# Tuning a nanobody against ribosomal protein bS16

The nanobody covers a mostly helical surface of bS16, a protein of the bacterial small ribosomal subunit. Acidic side chains lie beside a hydrophobic patch on one helix, while a second helix presents asparagines and arginines.

Target: MSVRIRLTKVGKKHQVSFRIVAQDAKSKRDGKFLENLGFYNPHAKPELKIKDDRMNFWILRGAKPTEAVTKLLSELNDKRRTTNAKPEEKSSIRP

Starting nanobody: DVQLQASGGGSVQAGGSLRLSCVASQNLSENWQLGWYRQVPGSQRERVALIGPIILSFAGSVEGRFTISRDNAKNSIYLQMNNLKPEDSAVYYCRAERRGVYWGQGTQVTVSS

Structure prediction before any mutation:
């Protein structure tokens, strides 16, 4: 079984948001999925929620994220690194 | 099989810092999920930090205080722990996963108030 990690649209025409799902590659894009892995709301206050353990579970078993999902996850990782590892910008005065 | 050796534990006062190291017996750099877990007596091991093929993740209780990194040349991962609190006291274990799961031995961290 070949598994993809894809965005699926949810919500109305003017308030589109996305579910992030693990899905059999042979399934229709908007058809049945194997597991819900998170949610992305792209509006004025963008919100991305990922079930980290479940996302890693599928990736370790060979699931392939789409380019759109890969970009979202990369941005999330950058934010997480900055929050935890980067006080240098706030302490720009270096001796 | 993969063997993991954790080190760097010790005693420190609240507000202090420690750096844990975990050395693997082979290269774990790509397609592996690596991380740190901790356990107090009588409880299950809880996730502290992961660095995986795609997702970097931290437990909420350590967010903003701990960082995780890897050095592929040394087959090592590190946990930098800053602003330590007494509730961070535990035995810390490194973990590596790809198809199977491998654990290091624990290293004790003790934070006194």
């Amino acid at each position: 079984m070949s598994v993809r990690i894809r965005l699926t649209k949810v919500g109305k025409k003017h308030q589109v948001s996305f579910r992030i799902v693990a899905q059999d590659a042979k399934s229709k894009r908007d058809g049945k999925f194997l597991e819900n892995l998170g949610f992305y709301n792209p509006h004025a206050k963008p919100e991305l929620k990922i079930k980290d353990d479940r996302m890693n579970f599928w990736i370790l078993r060979g699931a392939k994220p789409t380019e759109a999902v890969t970009k979202l996850l990369s941005e999330l990782n950058d934010k997480r690194r900055t929050t935890n590892a980067k006080p240098e910008e706030k302490s720009s005065i270096r001796p | 099989d993969v063997q993991l050796q954790a080190s760097g534990g010790g005693s420190v006062q609240a507000g202090g810092s420690l750096r844990l190291s975990c050395v693997a017996s082979q290269n774990l750099s790509e397609n592996w999920q690596l991380g740190w877990y901790r356990q107090v007596p009588g409880s299950q091991r809880e996730r502290v930090a992961l660095i995986g093929p795609i997702i970097l993740s931290f437990a909420g209780s350590v967010e903003g205080r701990f960082t995780i990194s890897r050095d592929n040349a040394k087959n090592s991962i590190y946990l930098q722990m800053n602003n330590l609190k007494p509730e961070d006291s535990a035995v810390y274990y490194c973990r590596a996963e790809r198809r199977g799961v491998y654990w290091g031995q624990g290293t004790q961290v003790t934070v006194s108030s």

Residues are numbered sequentially along each chain, not by an antibody scheme. All structures here are predictions, and the binding outcomes are calculated from them rather than measured.

At the start, CDR2 makes most of the contacts, with binder residues P53 to F58 lying against the target's helices. Binder Q33 in CDR1 hydrogen-bonds to target N56, E97 in CDR3 rests on target L60, and framework R47 forms a salt bridge with target D53. Mutations are always in the binder, and each variant is compared with the parent, the best design so far.

## F58W + R98K

Predicted binding is weaker with F58W + R98K. In the parent, F58 packs against target N84 and R98 only grazes target L60. The variant has no reliable pose, so neither the larger ring nor the lysine can be singled out.

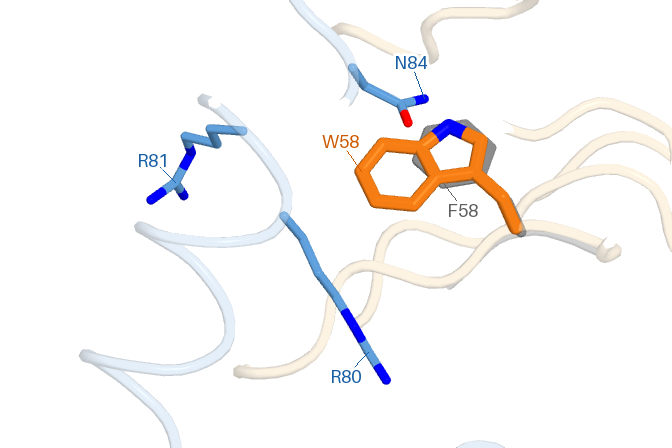
F58W near target R80, R81 and N84, with the old side chain gray, the new one orange and target residues blue. Dashes in these pictures mark polar contacts in a single prediction; the text goes by what most predictions agree on, which may be fewer bonds.

## L56D

L56D is expected to help. Leucine lies against target R80 and R81; aspartate keeps the backbone hydrogen bonds to target N77 and R80 and adds a salt bridge to R81. That charge pairing plausibly explains the gain, although neighboring backbone bonds also rearrange. This variant becomes the parent.

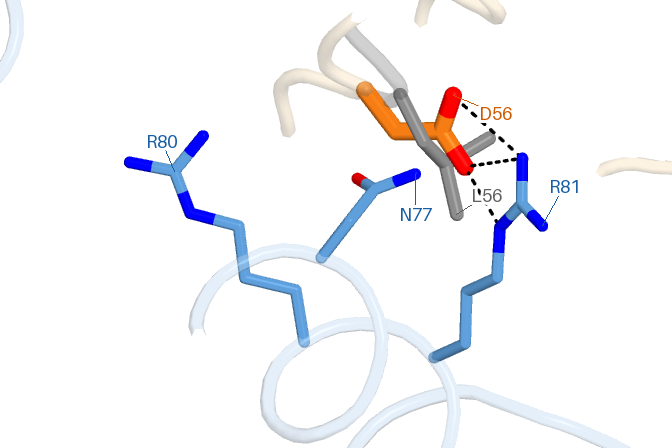
L56D with target N77, R80 and R81.

## S57R

S57R makes predicted binding much weaker. The small serine hydrogen-bonds to target D52. Arginine might seem a natural partner for that acid, but the model cannot place the variant confidently, which suggests that fit matters more here than opposite charge.

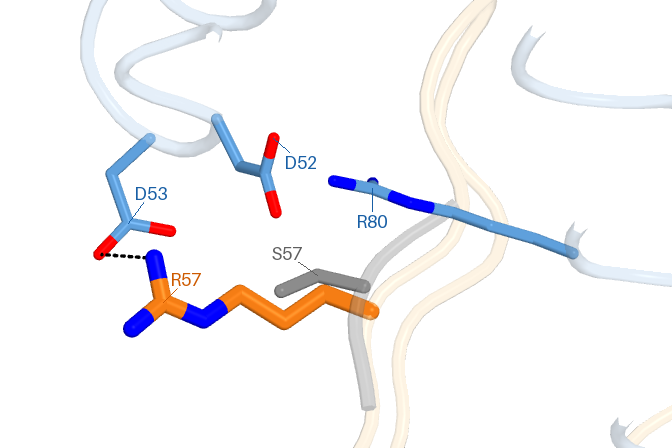
S57R beside target D52, D53 and R80.

## N31G + S57N + R99S

Together, N31G + S57N + R99S are expected to hurt badly, and no dependable pose emerges. Binder N31 and R99 merely brush target L60 and R61, respectively. Replacing the serine that bonds to target D52 is the likeliest cause, though it is not isolated.

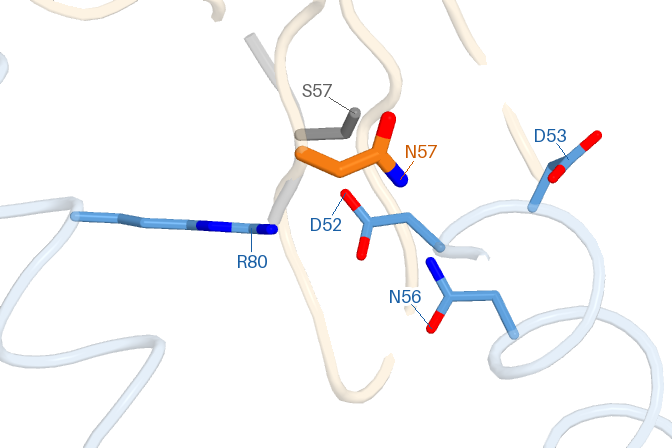
S57N among target D52, D53, N56 and R80.

## N31I + I55N + E97F

Predicted binding falls sharply with N31I + I55N + E97F. The parent's I55 nestles against target D52, M55, L76 and N77, a partly hydrophobic site that may suit asparagine poorly. However, E97 on target L60 also changes, and the uncertain pose leaves the cause open.

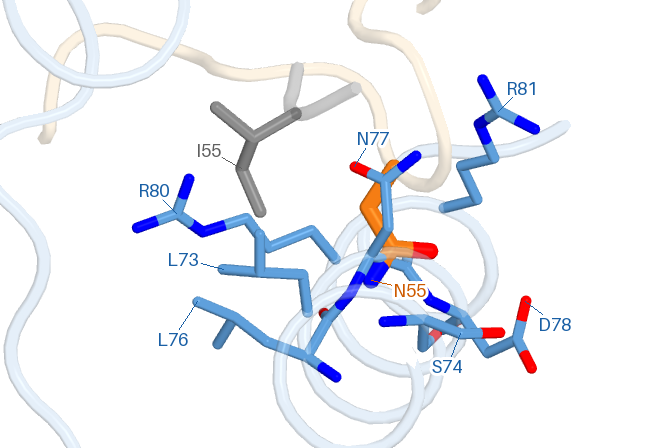
I55N near target L73, L76, N77 and R80, with the variant laid onto the parent's pose.

## E97Q

E97Q alone gives far weaker predicted binding, with no trustworthy pose. Glutamine is nearly the size of glutamate, so the parent's packing on target L60 does not explain this. Attraction between the lost charge and nearby target R61 may matter.

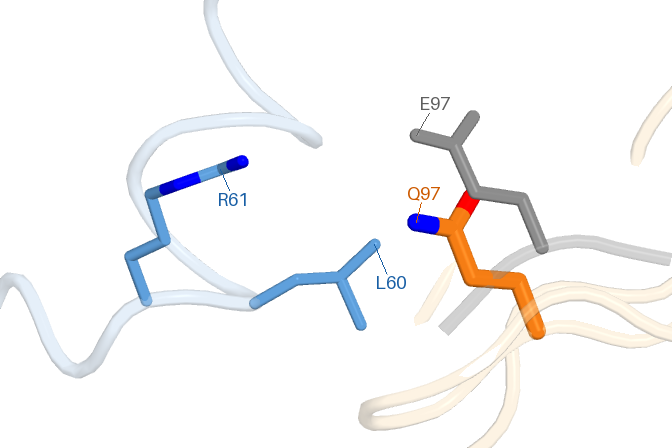
E97Q next to target L60 and R61.

## Q33S + I54Y

Q33S + I54Y is expected to hurt considerably. The pair shortens the side chain that hydrogen-bonds to target N56 and puts a large ring where I54 meets target I59 and L73. With the placement unresolved, either mutation or their combination could be responsible.

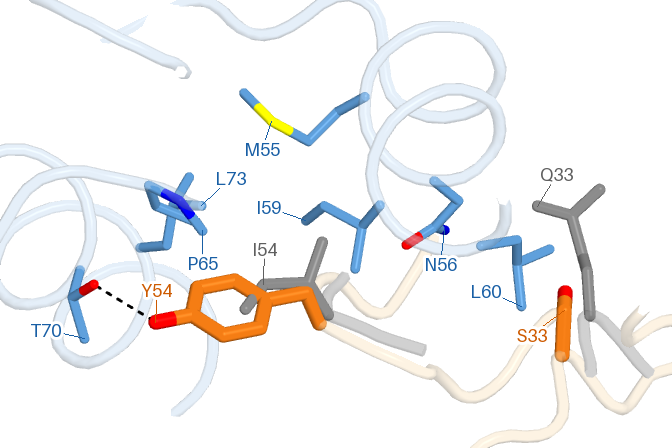
I54Y and Q33S with target N56, I59, L60 and L73.

## N31D + D56S + S57E

For N31D + D56S + S57E, predicted binding is weaker and the pose shifts. Binder S56 loses the bonds to target N77, R80 and R81 and lies against target D52 instead. E57 makes a backbone hydrogen bond to D52 but brings its own negative charge close, probably a further cost. Position 31 stays peripheral.

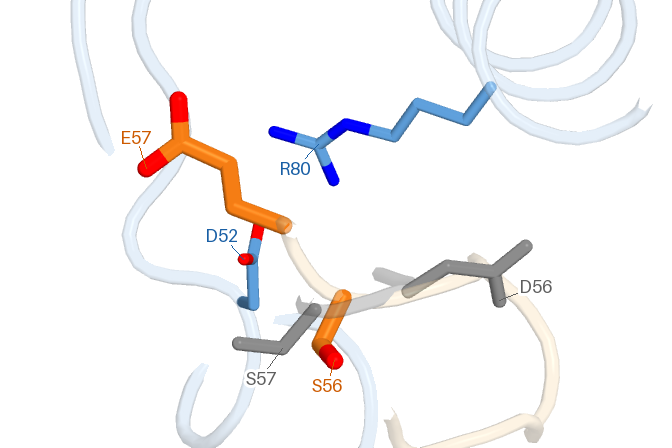
D56S and S57E near target D52 and R80, with the parent laid onto the new pose.

## F58G

With F58G, predicted binding drops steeply and the pose becomes uncertain. Glycine removes the ring that packs on target N84 and makes the backbone more flexible. Either effect could unsettle this end of CDR2.

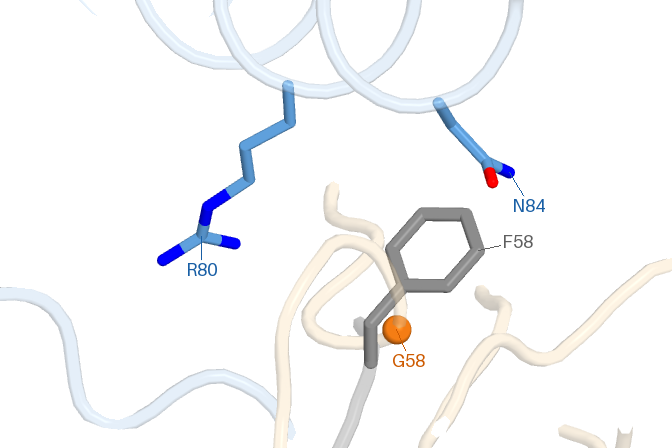
F58G beside target R80 and N84.

## E97I

E97I is also expected to hurt greatly, leaving no convincing pose. Isoleucine should suit target L60 if hydrophobic packing were all that counted. Like glutamine, it lacks the negative charge, which strengthens the inference that the carboxylate matters.

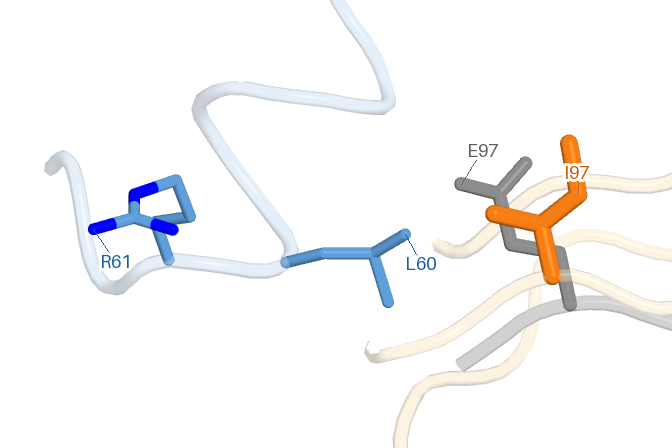
E97I near target L60 and R61.

## Q33A + I54V

Q33A + I54V leaves predicted binding essentially unchanged. Alanine gives up the hydrogen bond to target N56. Valine still packs on target I59 and L73, its backbone now bonding to target N77 instead of N56. Binder E97 gains a salt bridge to target R61, so losses and gains may cancel. The parent is kept.

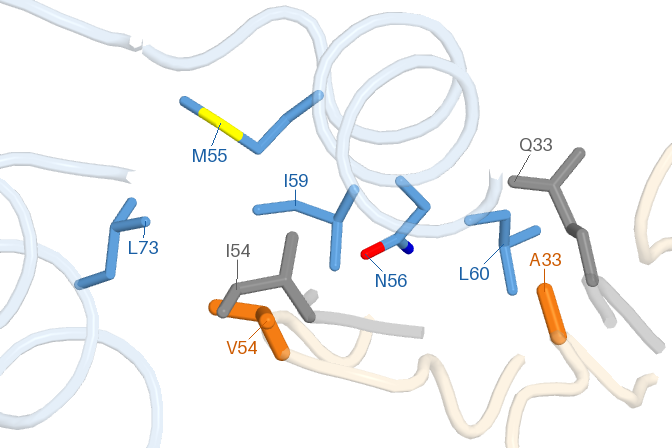
I54V and Q33A with target N56, I59, L60 and L73.

## I55E + S57K

Predicted binding is much weaker for I55E + S57K, which cannot be placed reliably. Glutamate brings an acid to the site bordered by target D52, M55 and L76, while lysine replaces the serine bonded to D52. Both are plausible liabilities.

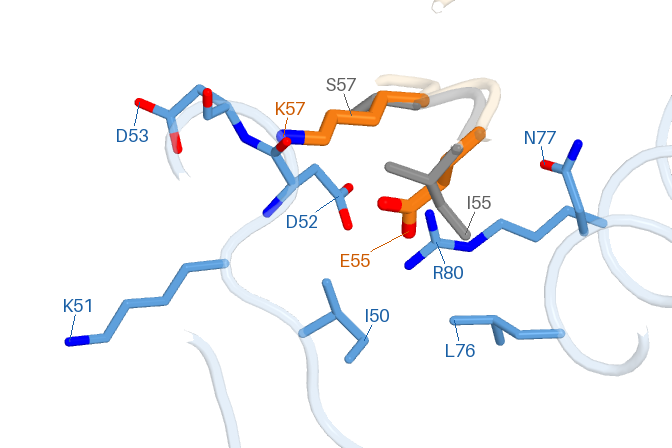
I55E and S57K near target D52, D53, L76 and R80, with the variant laid onto the parent's pose.

## D56G + S57H + E97F

D56G + S57H + E97F is expected to hurt severely. It removes the acid paired with target R81, the serine on target D52 and the glutamate on target L60. No clear pose remains to separate their effects.

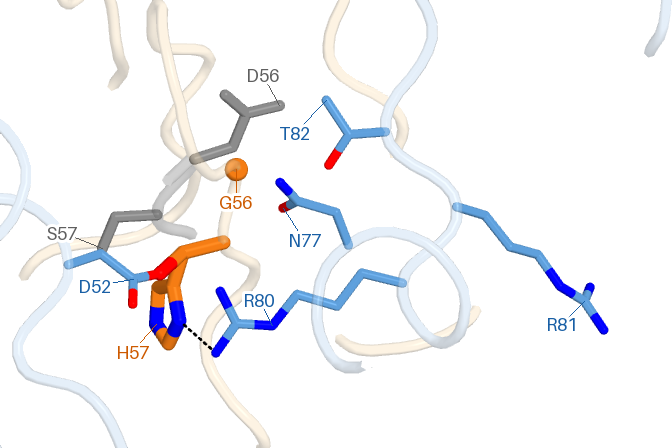
D56G and S57H beside target D52, N77, R80 and R81.

## Q33A + I55L

Predicted binding is stronger with Q33A + I55L, and both mutations are carried forward. Alanine again forfeits the bond to target N56. Leucine keeps contact with target D52, L76 and N77 but reaches target I50 in place of M55. Its different branching may fit better, although this variant does not isolate it.

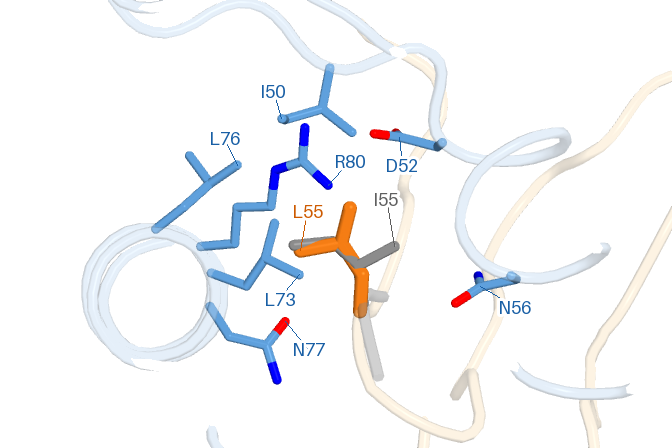
I55L among target I50, D52, L76 and N77.

## L50I + D56E

L50I + D56E weakens predicted binding. Either side chain at binder position 50 hardly reaches target N56. E56 retains the salt bridge to target R81, but it and binder L55 stop packing on target N77, and L55 loses its backbone bond to N56. The longer acid may displace the loop.

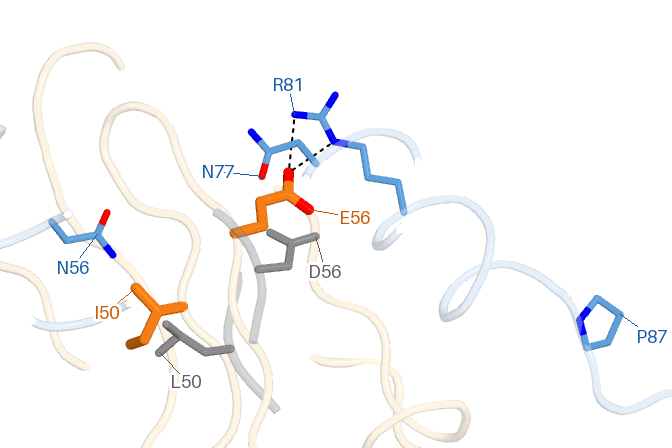
D56E and L50I with target N56, N77 and R81.

## A33G + L55P

A large loss in predicted binding follows A33G + L55P. Position 33 remains marginal, whereas P55 only skims the target's I50, L76 and N77, which leucine packed against. Proline also lacks a backbone NH and constrains the loop, making it the likelier cause.

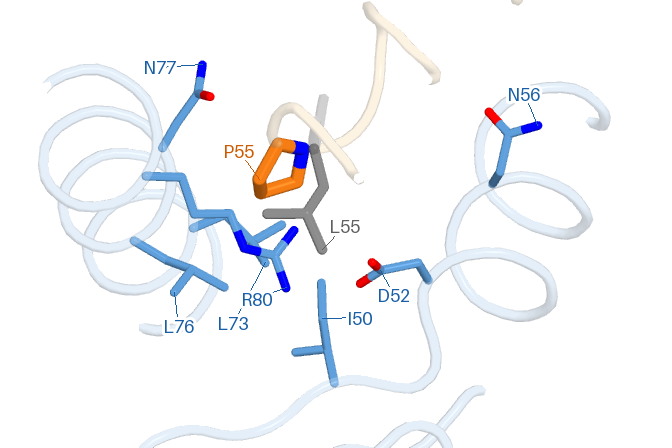
L55P near target I50, D52, L76 and N77.

## N31R + E97W + R99Q

N31R + E97W + R99Q is expected to hurt substantially, and its pose is unreliable. In the parent, N31 and R99 make only glancing contacts, while E97 packs on target L60. The result fits the earlier replacements of that glutamate, though the other mutations may contribute.

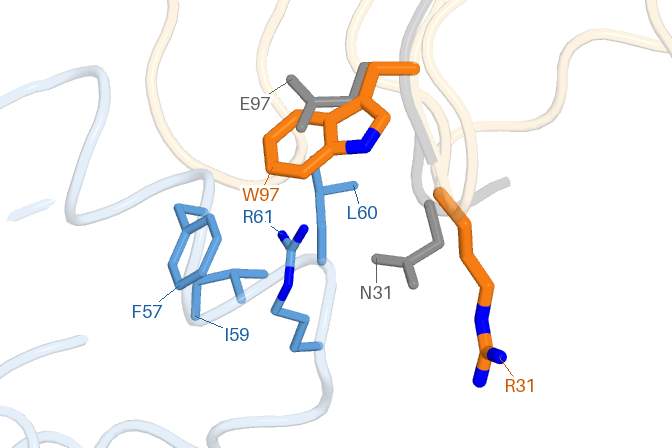
E97W and N31R near target I59, L60 and R61, with the variant laid onto the parent's pose.

## L50R + I54Y + D56L

Predicted binding is much stronger with L50R + I54Y + D56L, which becomes the parent. Where leucine scarcely made contact, R50 forms a salt bridge with target D53, hydrogen-bonds to the backbone of target D52 and packs on target N56. Y54 keeps target I59 and trades L73 for P65 and T70, adding a backbone bond to target N77. The restored L56 gives up the salt bridge to target R81 but keeps its backbone bonds.

The new contacts plausibly outweigh that loss, but no single mutation can take the credit. Tyrosine fared poorly alongside Q33S, so its effect may depend on its neighbors.

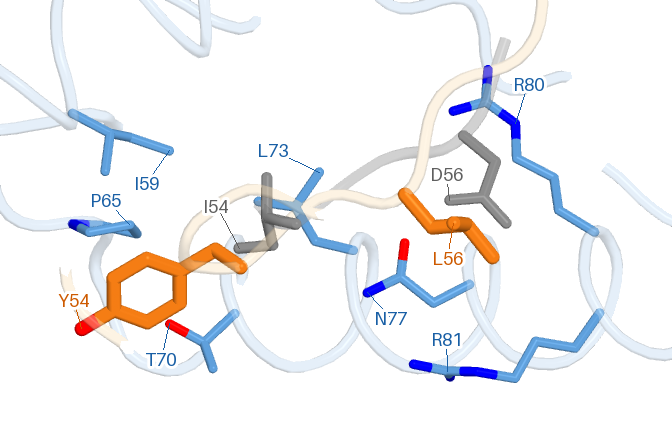
D56L and I54Y with target I59, P65, T70, N77 and R81.

## Y54I + L55I

Returning to the original residues with Y54I + L55I is expected to hurt. Binder I54 touches target L73 instead of T70, and I55 meets target I50 instead of D52 and M55. Binder G64 also loses its backbone bond to target N84. Tyrosine and leucine appear to be the better pair in this setting.

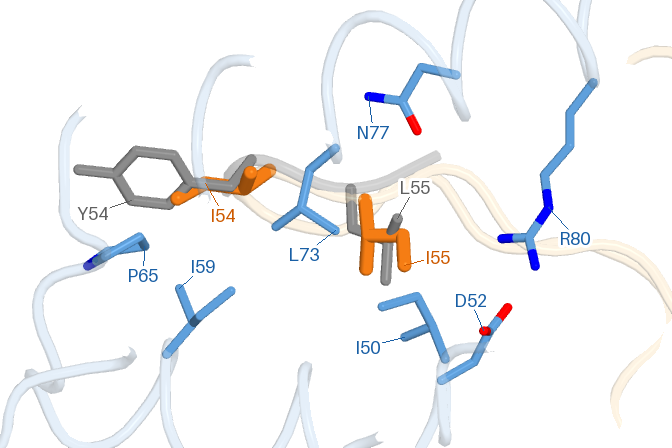
Y54I and L55I near target I50, D52, I59, P65 and L73.

## What this surface asks of a binder

The best design is the L50R + I54Y + D56L variant, which differs from the start by Q33A + L50R + I54Y + I55L. Its modelled interface is confident, and its predicted binding is far stronger than the starting nanobody's.

Final nanobody: DVQLQASGGGSVQAGGSLRLSCVASQNLSENWALGWYRQVPGSQRERVARIGPYLLSFAGSVEGRFTISRDNAKNSIYLQMNNLKPEDSAVYYCRAERRGVYWGQGTQVTVSS

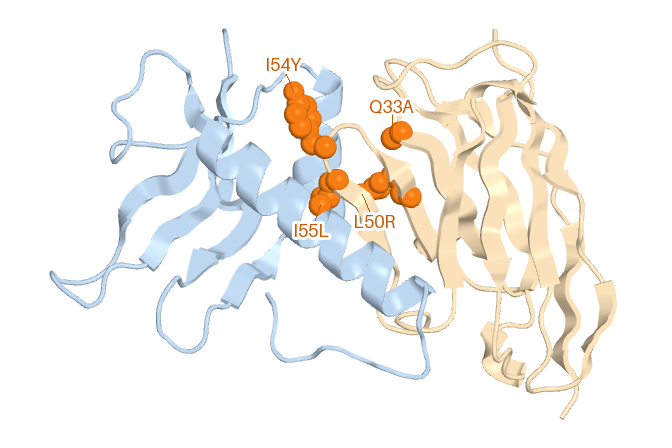
The final complex, with the target pale blue, the binder pale orange and side chains that differ from the start as orange spheres.

The predictions favor an interface carried by CDR2. Arginines at binder positions 47 and 50 pair with target D53. P53 and Y54 cover the patch formed by target I59, L60, P65 and T70, and position 55 suits an aliphatic side chain, leucine in the best design, against target D52 and M55. Position 56 bonds through its backbone to target N77 and R80, with either aspartate or leucine facing R81.

They also favor keeping the small S57 at target D52, the aromatic F58 at target R80 and N84, and the acidic E97 beside target L60 and R61. Framework residues G64, F66 and T67 complete the contact around target N84, and alanine suffices at position 33.

The changes to avoid, according to these predictions, are larger side chains at 57, glycine at 58 and loss of the glutamate at 97. Polar residues or proline at 55 also look unfavorable, although they appear only in combination with other mutations.